# Fitting a nanobody to a patch of charge and grease

Burying a hydrophobic side chain is usually rewarding, while burying a charge without a partner is costly. This site mixes the two: aspartates and an arginine lie among aromatic and aliphatic residues, spread over helices and loops. It belongs to a bacterial protein containing a methylated-DNA-[protein]-cysteine S-methyltransferase DNA-binding domain.

Target sequence: MSKTRQKPAERRRSFNARVYEIVRIIPTGKIMTYGAIGRLIPPPRGVDGGAYEKVRARWVGYALADCPDDIPWHRVINAAGRVSPRPGYDGMRQRILLEQEGVIFDEHGRVNLQDYLWTPLASWLTRHGLRPARG

Starting nanobody (VHH): QVQLVETGGGLVQAGGSLRLSCATSGFSVSDAYMGWYRQAPGKERELVASILKNGTAIYADSVKGRFTISRDNAKNTISLEMNSLKPDDTAVYYCNISRSPRSASDNWGQGTQVTVSS

Backbone model:
Amino acid sequence: MSKTRQKPAERRRSFNARVYEIVRIIPTGKIMTYGAIGRLIPPPRGVDGGAYEKVRARWVGYALADCPDDIPWHRVINAAGRVSPRPGYDGMRQRILLEQEGVIFDEHGRVNLQDYLWTPLASWLTRHGLRPARG
Amino acid sequence: QVQLVETGGGLVQAGGSLRLSCATSGFSVSDAYMGWYRQAPGKERELVASILKNGTAIYADSVKGRFTISRDNAKNTISLEMNSLKPDDTAVYYCNISRSPRSASDNWGQGTQVTVSS
């Protein structure tokens, strides 16, 4: 029995659409990490689960690097609480946007994640075919 | 290839106004993320104002309410209107245009000097 496999470009579009679906609903003044978003998205068809776990957070980053204008990409940061590893370049737009929403950065450019982390409701995740949040 | 030419700088007294302009070629301003940056001697370059592709403008706290960024799709230019200028605004001002919402491009022009005297 032959099963149709998704092409790499089609897999990328499908994964990115899931990222945008999740990010679009992050409330003003709240954040998610790349890893948290990646954990919610099932592996694309044809992708080994163990390999996927190693790359999914980076794939979320790729999806947001050149995303549609209506996606609040600025609400997604890394697990260290930073917008960019090089302050003054990649993170300047993002930091300004977050500060306008009331997110506070310390003198080291870190956000206290406990104050701002958000996760979609379990019922929303189920309706959208996404995986449950685990913490 | 993208080319950026900043103009409109000069010497002005505190409280004065200037309008900077950035002529762009090789890239449509309507399809880009745009920003004005500035760099004072001995300091790192900082974002002053930015326009997203949808026209939304954002500003650094230090210039909010005094500066206005705009674009003109027909002329393929972006502008920075600077009012109530302060000596602390003294810097070389650069425009930048990028396909990425999260970063400036590697293409920088020569900039235009703004000097605000007290």
């Amino acid at each position: 029995m032959s099963k149709t496999r998704q092409k790499p470009a089609e897999r990328r579009r499908s994964f990115n659409a899931r990222v945008y679906e999740i990010v679009r609903i992050i409330p003003t003044g709240k954040i998610m990490t790349y890893g948290a978003i990646g954990r919610l998205i099932p592996p694309p068809r044809g992708v080994d689960g163990g390999a996927y776990e190693k790359v999914r957070a980076r794939w979320v980053g790729y999806a947001l690097a050149d995303c549609p204008d209506d996606i609040p990409w600025h609400r997604v940061i890394n697990a260290a609480g930073r917008v960019s590893p090089r302050p003054g370049y990649d993170g300047m737009r993002q930091r300004i946007l977050l500060e306008q929403e009331g997110v506070i950065f310390d003198e080291h450019g870190r956000v206290n994640l406990q104050d701002y982390l958000w996760t979609p409701l379990a019922s929303w995740l189920t309706r959208h075919g996404l995986r449950p949040a685990r913490g | 290839q993208v080319q950026l030419v900043e103009t409109g700088g000069g010497l002005v007294q505190a409280g004065g106004s200037l309008r900077l302009s950035c002529a762009t070629s090789g890239f449509s301003v309507s399809d880009a993320y745009m920003g004005w940056y500035r760099q004072a001697p001995g300091k790192e370059r900082e974002l002053v104002a930015s326009i997203l592709k949808n026209g939304t403008a954002i500003y650094a706290d230090s210039v909010k309410g005094r500066f206005t960024i705009s674009r003109d799709n027909a002329k393929n230019t972006i502008s920075l209107e600077m009012n109530s200028l302060k000596p602390d605004d003294t810097a070389v001002y650069y425009c930048n245009i990028s396909r990425s919402p999260r970063s400036a491009s590697d293409n920088w022009g020569q900039g235009t000097q703004v000097t605000v005297s007290s």

Every structure and binding outcome here is computed, not measured. Numbering runs sequentially along each chain, without an antibody scheme. Changes are always in the binder, and each design is built on and compared with the baseline, the best so far. The starting baseline has no reliable binding pose.

## CDR3 and the supporting loops

Q: Is it true that P101R would leave binding to the target unaffected?

A: No, predicted binding rises sharply, and this becomes the baseline. A defined pose appears, with the CDR3 arginine hydrogen-bonding to the backbone of target L64 and A65, packing against A65 and W73, and forming a salt bridge with D90. Proline has no donors or charge to offer these partners.

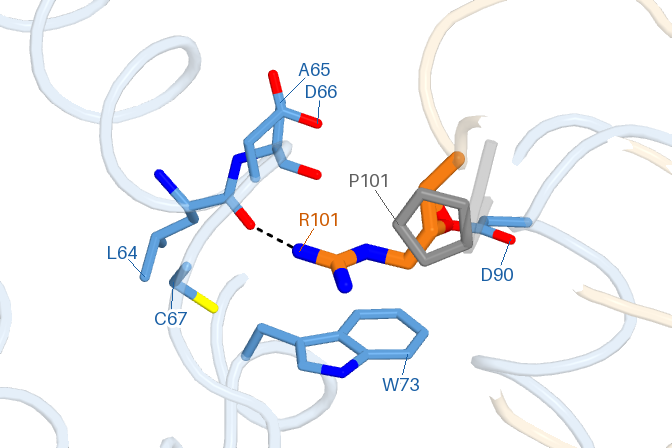
P101R near target L64, A65, W73 and D90, with the old binder overlaid on the new pose (old side chain gray, new orange, target blue). Only one of the repeated predictions is pictured each time, with dashes for its possible hydrogen bonds; the description keeps to bonds found in a majority of the models.

Q: How would you categorise N54H/Y59F/A104I?

A: Strongly affinity-reducing, by prediction. In CDR2, H54 loses a backbone hydrogen bond to target D69, while F59 keeps its bond to Q100. In CDR3, position 104 moves from target Y89 to G88 and D90, and the framework lets go of P87. No single change can be blamed.

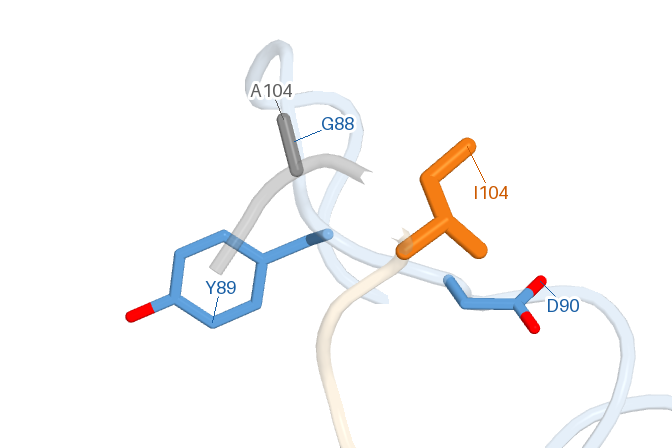
A104I beside target G88, Y89 and D90.

Q: Is R102F harmful or helpful?

A: Helpful, the prediction says, and it joins the baseline. This CDR3 arginine lay against target Y62 and A65. Phenylalanine nestles among L64, A65, W73 and Y89, and its backbone bonds to that of D90 and G91. A flat, uncharged ring probably suits these hydrophobic surroundings better.

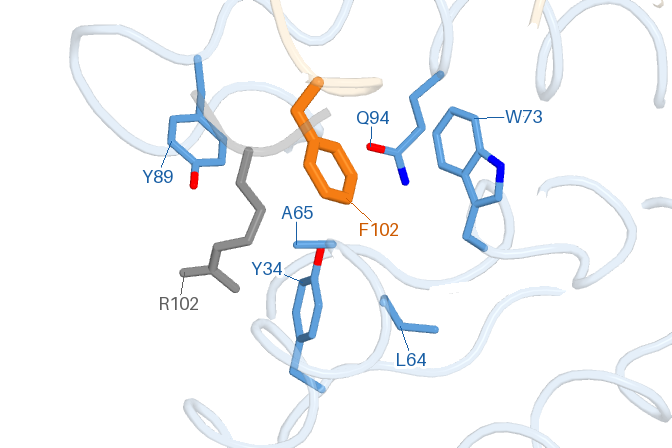
R102F among target L64, A65, W73 and Y89, with the old binder overlaid on the new pose.

Q: Is complex formation favoured or disfavoured by N54Q?

A: Neither, as modelled, so the baseline stays. The longer CDR2 amide keeps its backbone bond to target D69, adds another bond and reaches P68. Binder Y33 and S100 lose contacts, perhaps cancelling the gain.

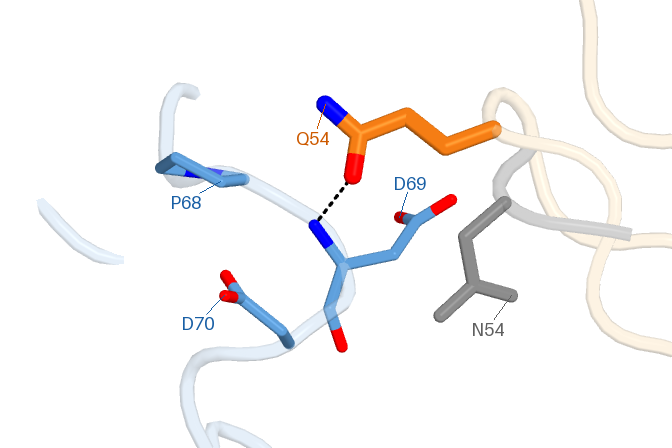
N54Q beside target P68, D69 and D70.

Q: What's the binding verdict on N54D/F102N/S103V?

A: Unfavourable: much weaker predicted binding. D54 puts a negative charge beside target D69. In CDR3, N102 retains only Y89 of the ring's partners, and V103 forfeits serine's hydrogen bonds to G88, D90 and R93. Any of these could hurt.

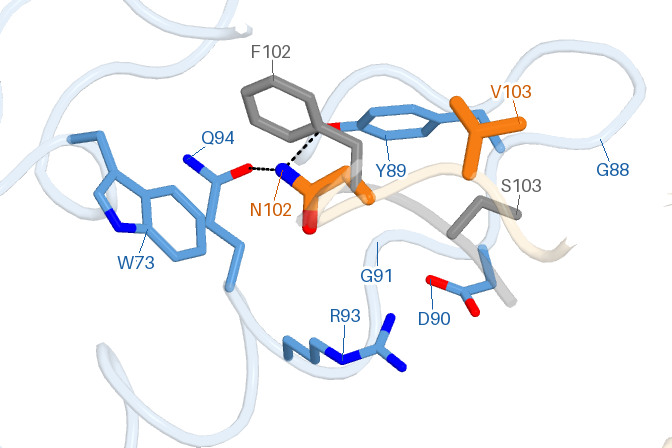
F102N/S103V near target W73, Y89, D90 and R93.

## Around target D69 and R93

Q: Would Y33N/S50G/S103T leave binding unaffected?

A: No, predicted binding drops steeply, leaving no dependable pose. In the baseline, Y33 in CDR1 hydrogen-bonds to target D69, S50 in CDR2 to R93, and S103 to the loop around D90. All three are disturbed together, so their shares are unknown.

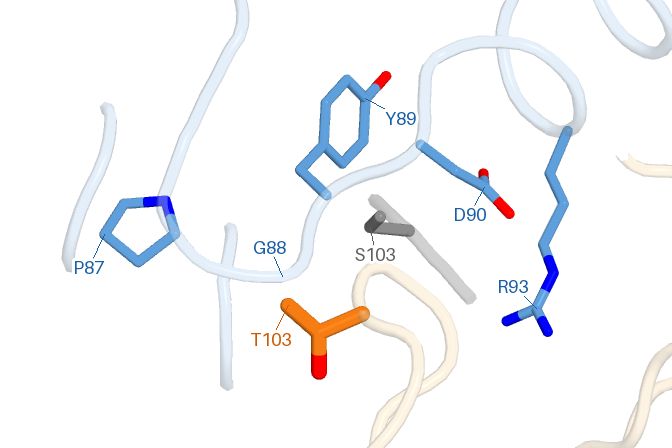
S103T near target G88, Y89, D90 and R93.

Q: Which category fits L52R?

A: Affinity-reducing, by a wide computed margin. This CDR2 leucine rests against target D69, so arginine might seem a natural partner, yet no convincing pose emerges. Repulsion from nearby target R93 is one possible reason.

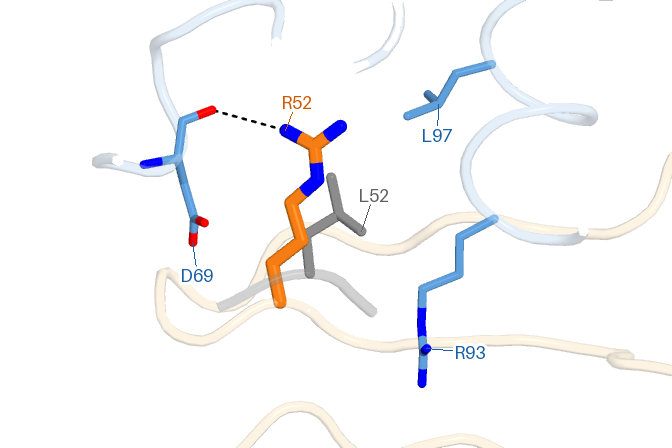
L52R with target D69, R93 and L97.

Q: Does S50E help or harm?

A: It harms predicted binding badly. Glutamate replaces serine's hydrogen bond to target R93 with a salt bridge, but binder F102 loses Y89 and its backbone bonds to D90 and G91. The larger side chain may gain its ion pair by displacing CDR3.

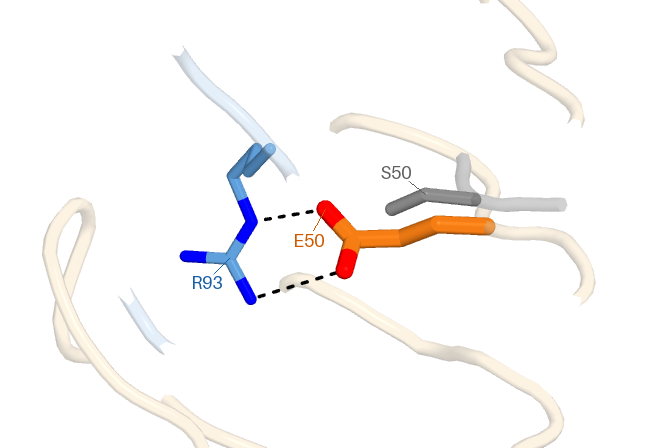
S50E beside target R93.

Q: Does L52M favour or disfavour the complex?

A: Neither; predicted formation is about the same, and leucine stays. Methionine still lies against target D69 and also reaches W73, while binder Y33 slips off R93. A second uncharged, hydrophobic side chain seems acceptable here.

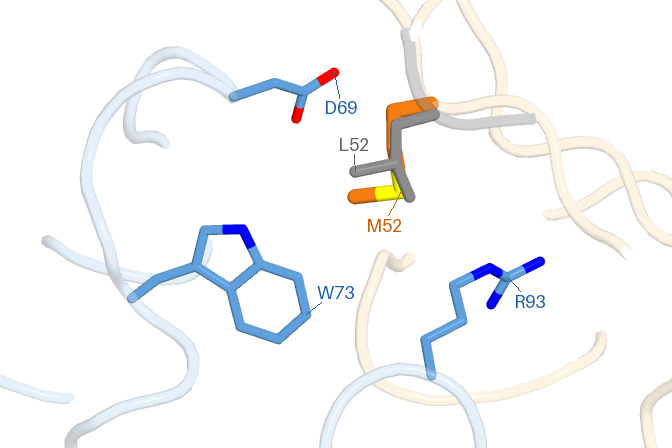
L52M with target D69, W73 and R93.

## The surface around target W73

Q: What's the verdict on R101L?

A: Unfavourable, with far weaker binding expected. The baseline arginine now pairs with target D69 and hydrogen-bonds to the backbone of L64, A65 and C67. Leucine keeps only the packing on W73, and binder Y33 loses its hold too. Hydrophobic contact apparently cannot replace that polar network.

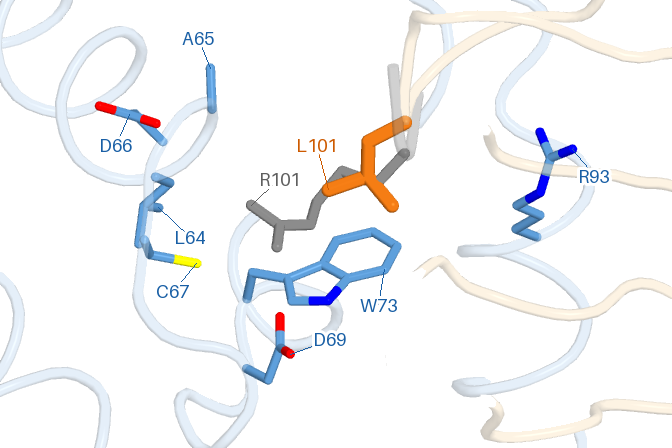
R101L near target L64, A65, C67, D69 and W73.

Q: Is it true that S50Q/Y59V/F102K would make no difference?

A: No, computed binding falls heavily and the pose becomes uncertain. The design enlarges the serine beside target R93, replaces the tyrosine whose backbone bonds to Q100, and puts a charge where the ring sat. The last echoes the less favoured R102, but is not isolated here.

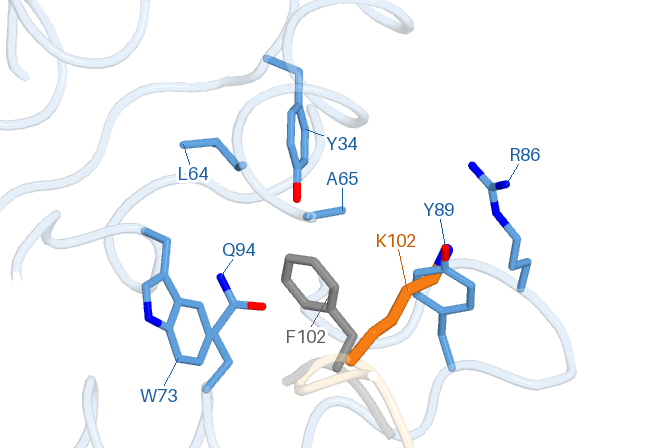
F102K near target L64, A65, W73 and Y89, with the variant overlaid on the earlier design's pose.

Q: How would you categorise F102I?

A: Severely affinity-reducing in the model. Isoleucine only grazes target W73 and Y89, and neighbouring binder S100 and S103 lose hydrogen bonds. Being hydrophobic is seemingly not enough: the ring's size and shape may help seat the whole loop.

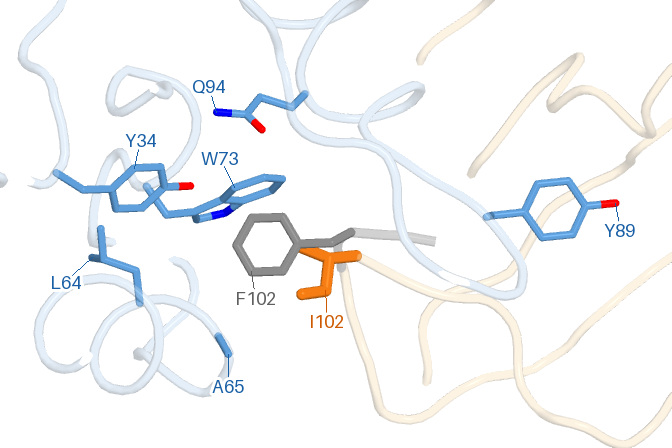
F102I among target L64, A65, W73 and Y89.

Q: Is Y33V/K53R/R101P harmful or helpful?

A: Harmful, going by the prediction. V33 loses target D69, and P101 gives up arginine's polar network, though it keeps W73 and gains a backbone bond to R93. In CDR2, R53 adds a salt bridge with D69. That might explain why the drop is milder than with R101L, but the changes cannot be separated.

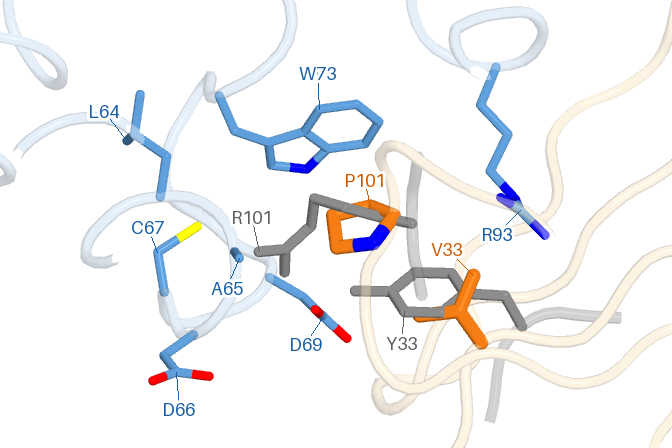
R101P and Y33V near target A65, C67, D69, W73 and R93.

## The R93 helix and adjoining loops

Q: Is complex formation favoured or disfavoured by M34T/I58F/A104S?

A: Favoured, as computed, and all three enter the baseline. S104 adds a side-chain hydrogen bond to target D90 alongside the existing backbone bond. F58 in CDR2 covers R93, I96 and L97 as isoleucine did, while position 34 in CDR1 still only brushes R93. The hydroxyl and broader ring are both plausible contributors, neither tested alone.

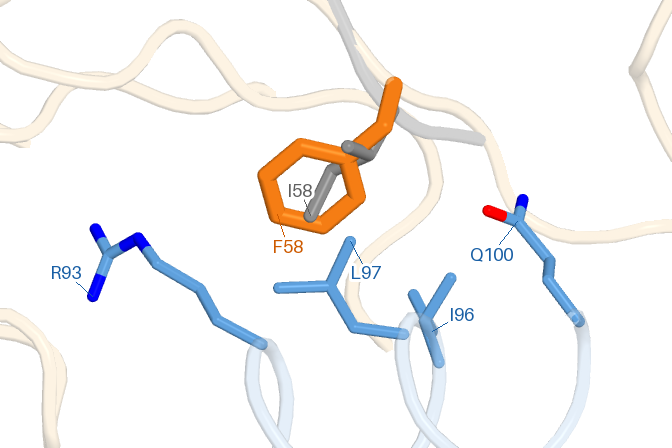
I58F against target R93, I96, L97 and Q100.

Q: What's the binding verdict on R101I?

A: Unfavourable: a large predicted loss. Like leucine, isoleucine touches target W73 but cannot pair with D69 or donate side-chain bonds to the backbone. Binder S100 and S103 also lose hydrogen bonds, suggesting that arginine steadies its neighbours.

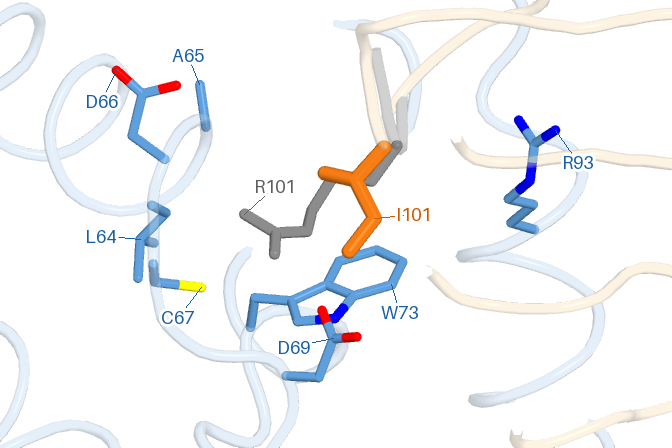
R101I near target L64, A65, C67, D69 and W73.

Q: Would S50L/S98H/S100A leave binding unaffected?

A: No, expected binding drops greatly, with no trustworthy pose. All three serines meet target R93: S50 through a hydrogen bond, and in CDR3, S98 glancingly and S100 through its backbone. Crowding around R93 is a possible cause.

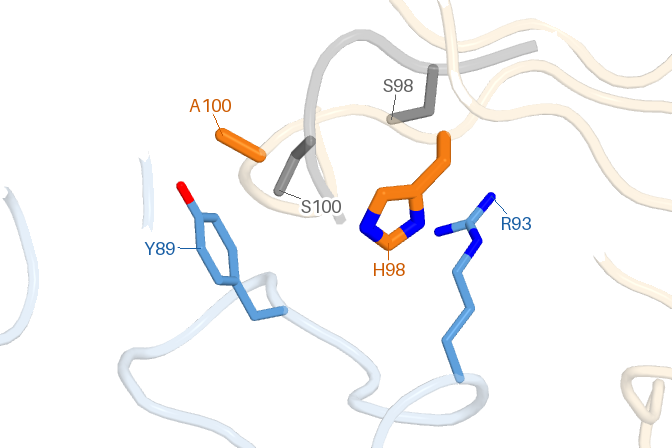
S100A and S98H near target Y89 and R93, with the variant overlaid on the earlier design's pose.

Q: Which category fits F58M/S100G/R101L?

A: Strongly affinity-reducing, by prediction, and no pose is settled. The design removes the ring over target I96 and L97, makes CDR3 more flexible, and drops the arginine that pairs with D69. R101L was already costly alone, so little can be inferred about the other two.

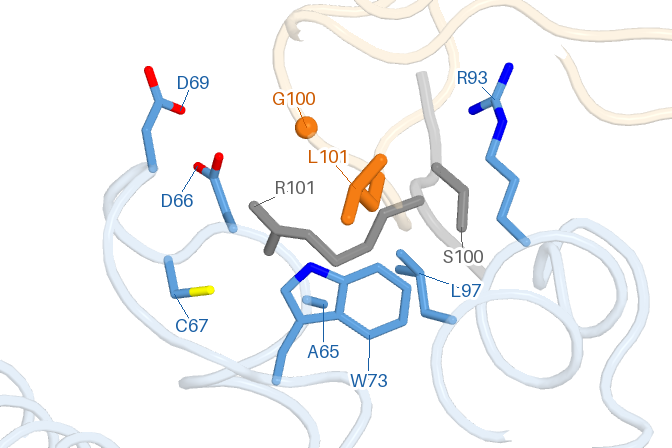
R101L and S100G near target A65, C67, D69, W73 and R93.

## What this target wants

The best design carries M34T/I58F/P101R/R102F/A104S. It has a confidently modelled interface and far stronger predicted binding than the start.

Final sequence: QVQLVETGGGLVQAGGSLRLSCATSGFSVSDAYTGWYRQAPGKERELVASILKNGTAFYADSVKGRFTISRDNAKNTISLEMNSLKPDDTAVYYCNISRSRFSSSDNWGQGTQVTVSS

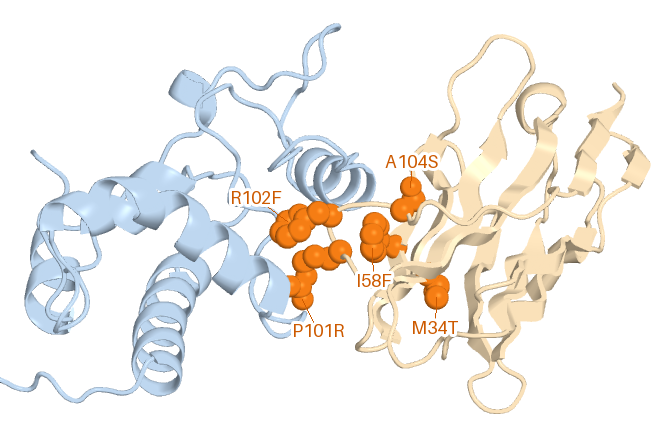
The final complex, with the target pale blue, the binder pale orange and side chains that differ from the start as orange spheres.

The predictions favour a CDR3 built on two neighbours: arginine at 101, to engage target D69 and the backbone of L64, A65 and C67, and phenylalanine at 102, to fit among L64, A65, W73 and Y89. Serines at 103 and 104 bond to target D90, though neither is tested alone.

Elsewhere, the favoured binder keeps a small serine at 50 facing target R93, Y33 bonded to D69, leucine or methionine at 52, and a neutral amide at 54. Binder F58 and framework Y37 and L47 cover the helix bearing target M92, I96 and L97.

The predictions argue against aliphatic replacements at 101 or 102, larger residues at 50, and arginine at 52. An opposite charge nearby is not reason enough to add one: even a new salt bridge can accompany weaker predicted binding when CDR3 loses its contacts.